Single replacements in a minibinder against NirD

The target was NirD, the small subunit of nitrite reductase from Actinomycetes.

Target sequence: MTLTIPERTASAATAPTSATATATTTATETATAEPAAVGWFPVCEADALEPEWGEAVLVEGRQIALVLAAPGELYAVDHRDPVMGAYVMARGIVGSRGERATIASPLLKQVYDLQTGACLDDPSLALSTYRTRVVGGMIEIEIAA

Starting minibinder sequence: SWERVPIEELPPELVEMIEEEFKGPPAIFKAYRKGDEILLSLIFNGDRYEVSVEFEYDENGNPVFPKSSLRIRRRER

All structures and binding outcomes described here were computed, and none was measured.

The first design carried E20V, in the binder's first helix, and was predicted to bind about as well as the starting sequence. Neither glutamate nor valine kept up a contact with the target, so the charge was probably contributing little. The modelled binding pose changed without any benefit, and the starting sequence remained the baseline, meaning the best design so far.

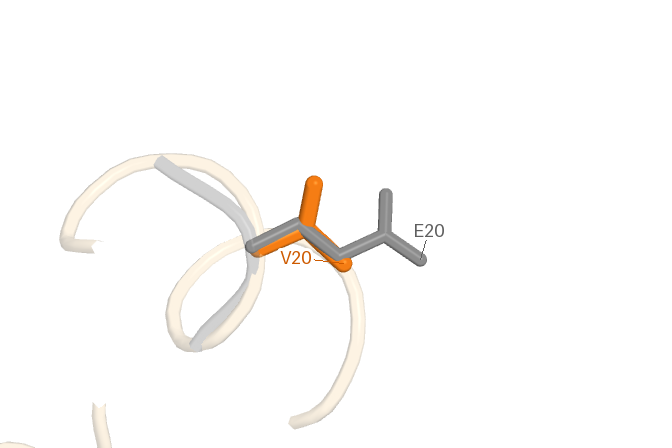
E20V, with the old side chain in gray and the new one in orange; target residues are blue in the close-ups, but none is near enough to appear here. Only one of the repeated predictions is pictured each time, with dashes for its possible hydrogen bonds; the text counts only contacts that most of the models share.

A27R, in the binder's first strand, gave a far poorer predicted binder and was dropped. Ala27 had rested against the target's Val43 and Val59, whereas the arginine version could not be placed on the target with confidence. A methyl group suits a pair of valines, and a long, charged side chain probably lacked both room and a suitable partner there.

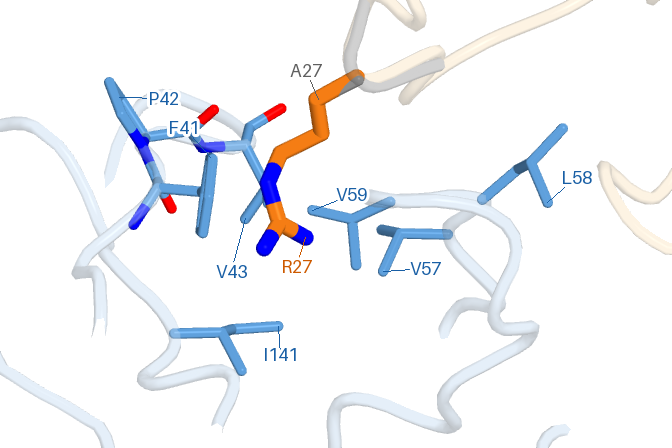
A27R among target residues including Val43, Val57 and Val59.

With E8K, in the loop before the first helix, the design was predicted to bind far more weakly. The binder's Glu8 had formed a salt bridge with the target's Arg91, hydrogen-bonded to its His79 and lain against its Tyr87. No reliable pose emerged with lysine. Reversing the charge would turn attraction to Arg91 into repulsion, which was likely part of the problem. Glu8 stayed.

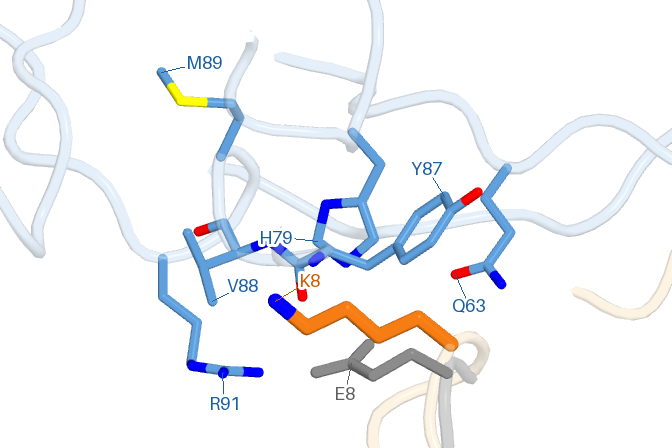
E8K with nearby target residues, including His79, Tyr87 and Arg91.

The loop replacement K23R made no real difference in silico and was not kept. It exchanged one positive side chain for another, and although the pose shifted, neither residue engaged the target consistently.

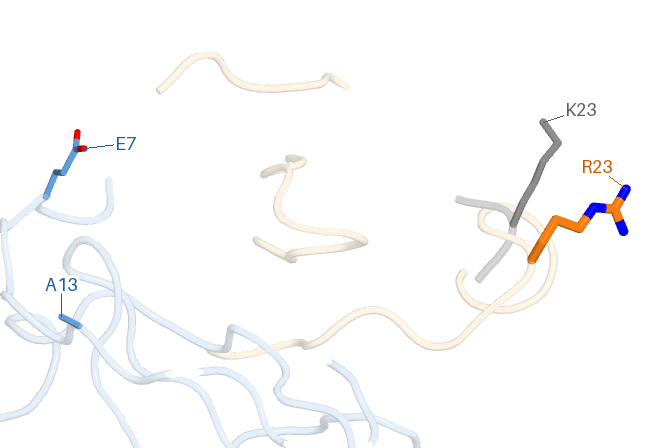
K23R with the target's Glu7 and Ala13.

Next came R48F, in the third strand, which outperformed the baseline in silico. The binder's Arg48 had made a salt bridge with the target's Glu45. In a shifted pose, phenylalanine instead lay against both Glu45 and the target's Met138. An exposed salt bridge often earns little because water solvates both partners well, so covering methionine and the nonpolar part of glutamate with a ring may have been worth more. This design became the baseline.

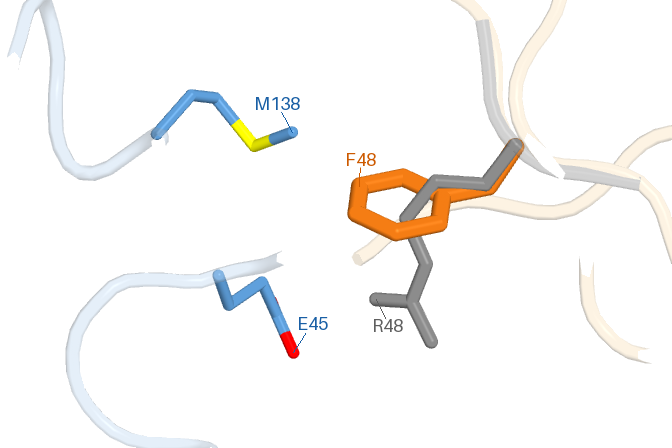
R48F beside the target's Glu45 and Met138.

I7Q, in the binder's N-terminal loop, was predicted to bind far worse than that baseline. Ile7 had nestled against the target's Ala56 and Leu58, and with glutamine there was no dependable model of the complex. Those target side chains offer an amide no hydrogen bonds, so burying it would presumably strip away its water for little return. The isoleucine was retained.

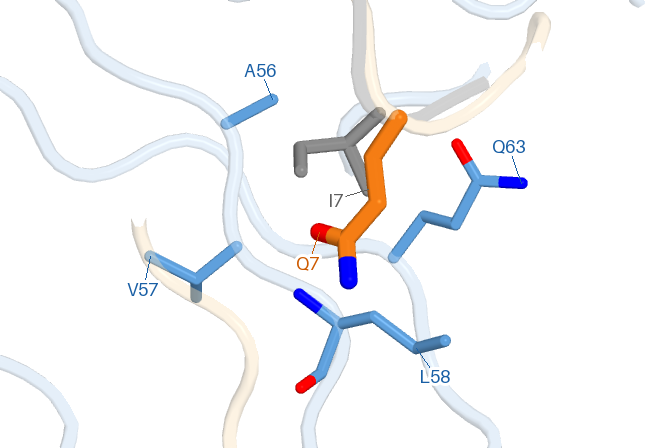
I7Q with the target's Ala56, Val57, Leu58 and Gln63.

I43N, in the second strand, produced a far better predicted binder. The binder's Ile43 had touched the target's Pro42 and Val43, and Asn43 touched the same pair, but the binder as a whole adopted a different pose. These contacts do not explain the gain. Possibly the smaller, polar side chain let the surrounding interface settle more favorably. I43N joined R48F in the baseline.

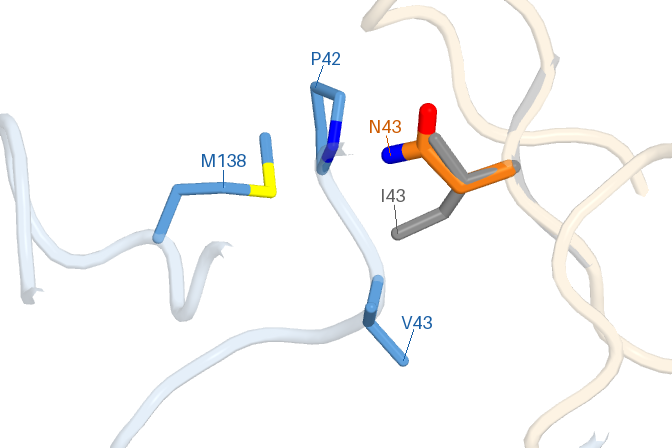
I43N next to the target's Pro42, Val43 and Met138.

The design with K34E, in the first strand, came out level with the new baseline in silico. The pose moved, but neither lysine nor glutamate had a lasting partner on the target, which probably explains why even a charge reversal was tolerated. It was not carried forward.

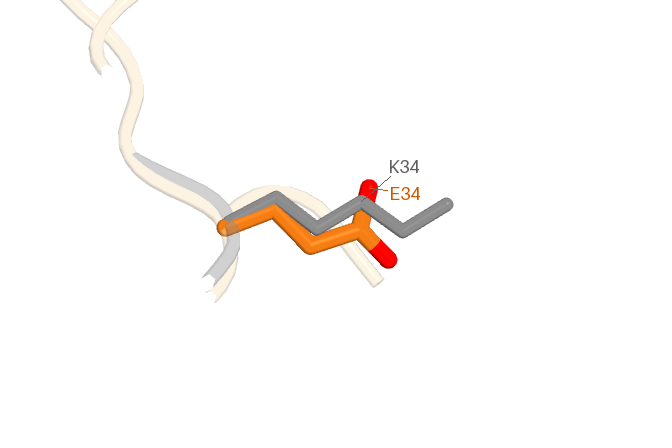
K34E, with no target residue close enough to draw.

F29N, also in the first strand, underperformed in silico by a wide margin and was discarded. The ring of the binder's Phe29 had covered the target's Val43, Cys44 and Val57, while asparagine left the binder's placement uncertain. A short amide probably could not stand in for a large nonpolar surface on this hydrophobic patch, however well it had served at position 43.

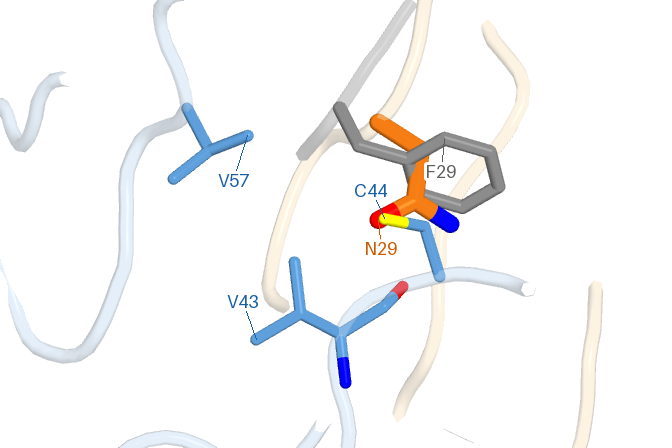
F29N with the target's Val43, Cys44 and Val57.

N43L revisited the second strand and was predicted to bind much more weakly, so Asn43 stayed. Leucine kept the contacts with the target's Pro42 and Val43 and added its Met138. As the pose shifted, binder Pro12 reached target Met1 and binder Ala27 reached target Val59, while binder Phe48 lost target Cys44. The added contacts therefore did not make a better design. Since isoleucine and leucine both fared far worse than asparagine, a bulky aliphatic group here may have pushed the binder into a less favorable fit.

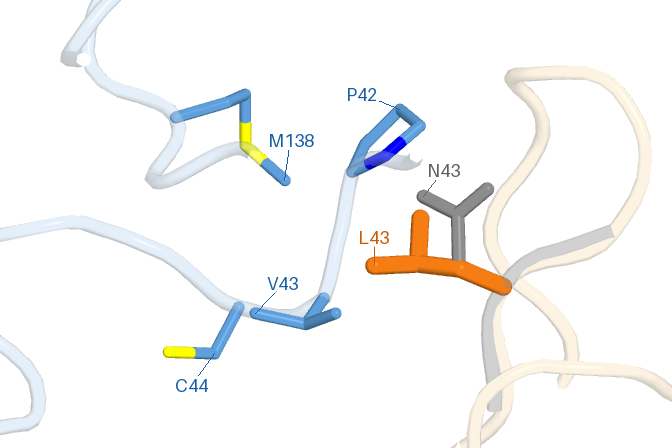
N43L near the target's Pro42, Val43, Cys44 and Met138.

F29M, in the first strand, made a poorer predicted binder and was set aside. Methionine still touched the target's Cys44 and Val57 but traded its Val43 for Glu55, and in the shifted pose the binder's Asn43 also lost Val43. Together with F29N, this suggested that a flexible hydrophobic chain could do part of the job, but that the patch preferred the broad, rigid ring.

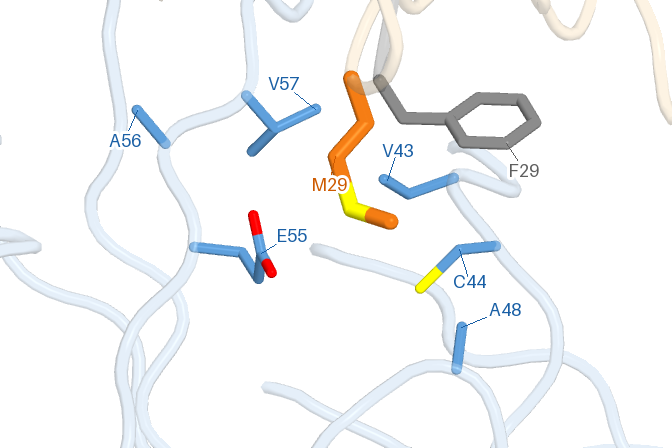
F29M among target residues including Val43, Cys44, Glu55 and Val57.

Predicted binding was essentially unchanged by S68D, in a loop toward the binder's C terminus. The pose shifted, yet neither serine nor aspartate held a contact with the target, so the added charge apparently had nothing to pair with. The baseline stood.

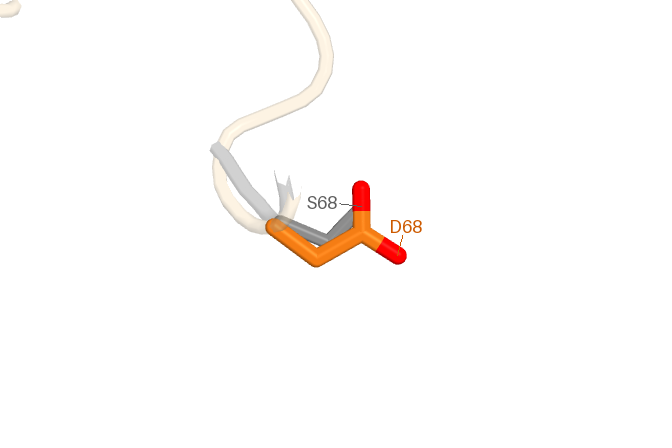
S68D, with no target residue within drawing range.

E8D, in the N-terminal loop, was predicted to bind far worse and was rejected. Aspartate remained against the target's Tyr87 and, in a shifted pose, made a backbone hydrogen bond with its Gln63. However, glutamate's hydrogen bond to His79 and salt bridge to Arg91 were both gone. Aspartate has the same charge but is one methylene shorter, so reach appeared to matter along with charge.

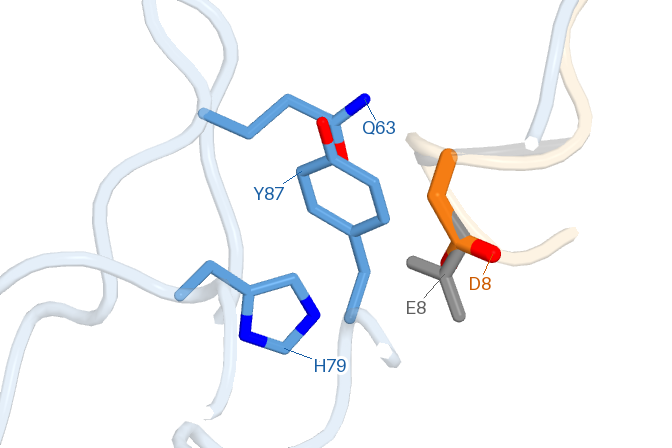
E8D with the target's Gln63, His79 and Tyr87.

Earlier in the same loop, E3G performed much like the baseline in silico and was not adopted. The binder's Glu3 had no persistent contact with the target, nor did glycine, so removing the side chain seemed to cost the interface nothing.

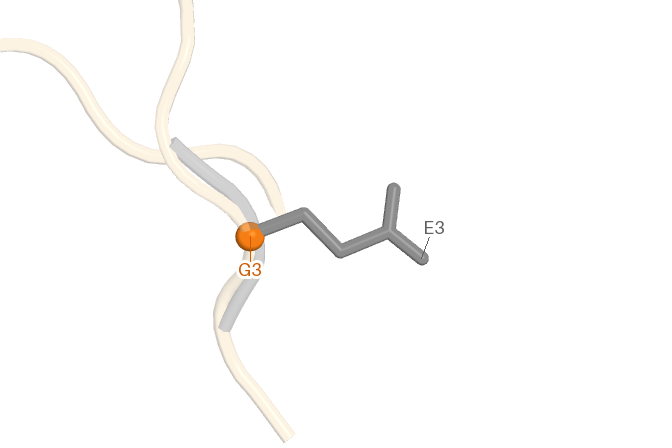
E3G, with no target residue near enough to show.

Y32E, in the first strand, was predicted to bind neither better nor worse. The binder's Tyr32 had only grazed the target's Pro6 and Arg8, and glutamate formed no stable contact in the shifted pose, not even with that arginine. Unlike Phe29, this aromatic residue appeared peripheral to the interface. The baseline was left as it was.

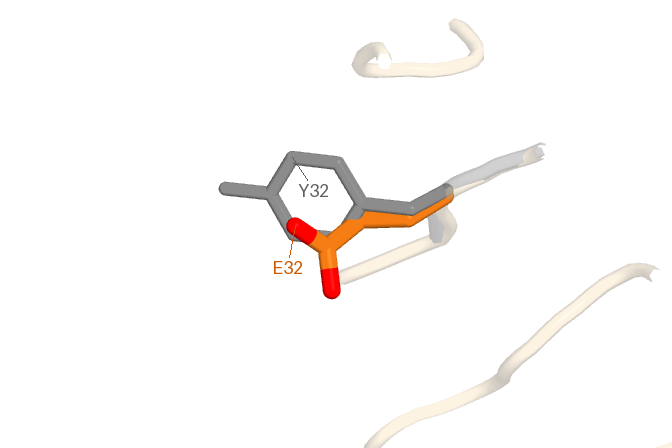
Y32E, with no target residue close enough to appear.

The loop replacement E8I gave a much poorer predicted binder and was not taken further. The pose shifted, and isoleucine leaned on the target's Gln63 and Tyr87, but it could not reproduce glutamate's polar bonds to His79 and Arg91. Lysine, aspartate and isoleucine had now all done badly here, which pointed to a need for a carboxylate on a sufficiently long side chain.

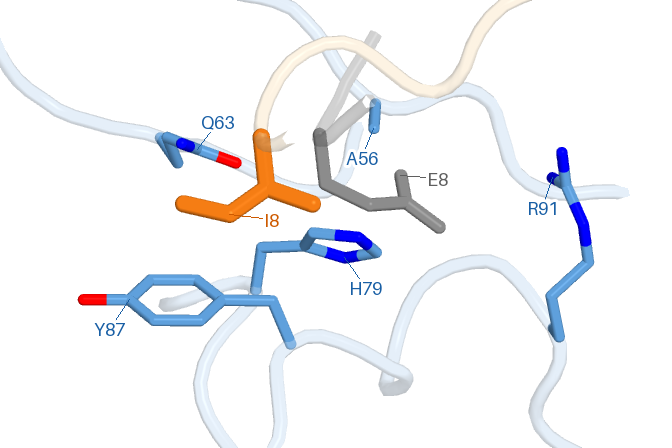
E8I with target residues including Gln63, His79, Tyr87 and Arg91.

R4N, also in the N-terminal loop, left predicted binding about where it was and was not kept. The binder's Arg4 had formed a salt bridge with the target's Glu55, while asparagine found no regular partner and the pose shifted. That bridge seemed dispensable, a reminder that a contact seen in a model need not contribute much.

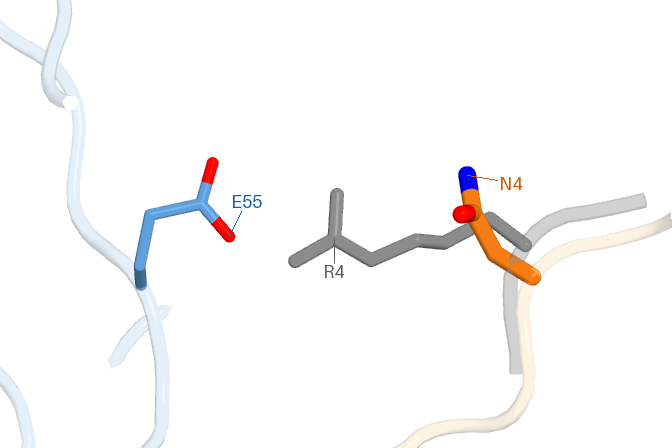
R4N beside the target's Glu55.

The best design overall was I43N+R48F, which had a confidently modelled interface and was predicted to bind far more tightly than the starting minibinder.

Final sequence: SWERVPIEELPPELVEMIEEEFKGPPAIFKAYRKGDEILLSLNFNGDFYEVSVEFEYDENGNPVFPKSSLRIRRRER

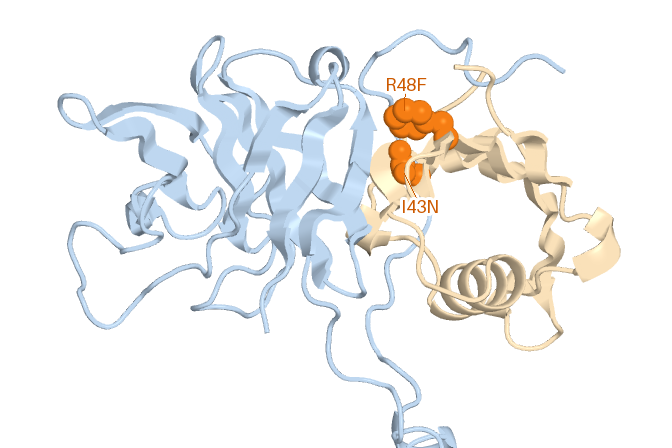
The whole final complex, with the target in pale blue, the binder in pale orange and the side chains of I43N+R48F as orange spheres.

For this target, the predictions favored a binder that covered the hydrophobic strand residues Val43, Cys44 and Ala56 to Leu58 with well-fitted side chains: nonpolar Ile7, small Ala27 and aromatic Phe29. The binder's Ile28 also made a backbone-to-backbone hydrogen bond with the target's Leu58, though no replacement tested it. The main polar anchor was the binder's Glu8, with the charge and length to engage the target's His79 and Arg91. At binder position 43, asparagine was preferred to isoleucine or leucine. At position 48, phenylalanine against the target's Met138 was preferred to arginine, and the target's Glu45 still had a salt bridge in the final model, now with the binder's Arg75.

The predictions argued against polar amides at binder positions 7 and 29, a large charged residue at 27, bulky aliphatic residues at 43, and shortening, neutralizing or reversing Glu8. The replacements tried at positions 3, 4, 20, 23, 32, 34 and 68 were tolerated but brought no predicted gain.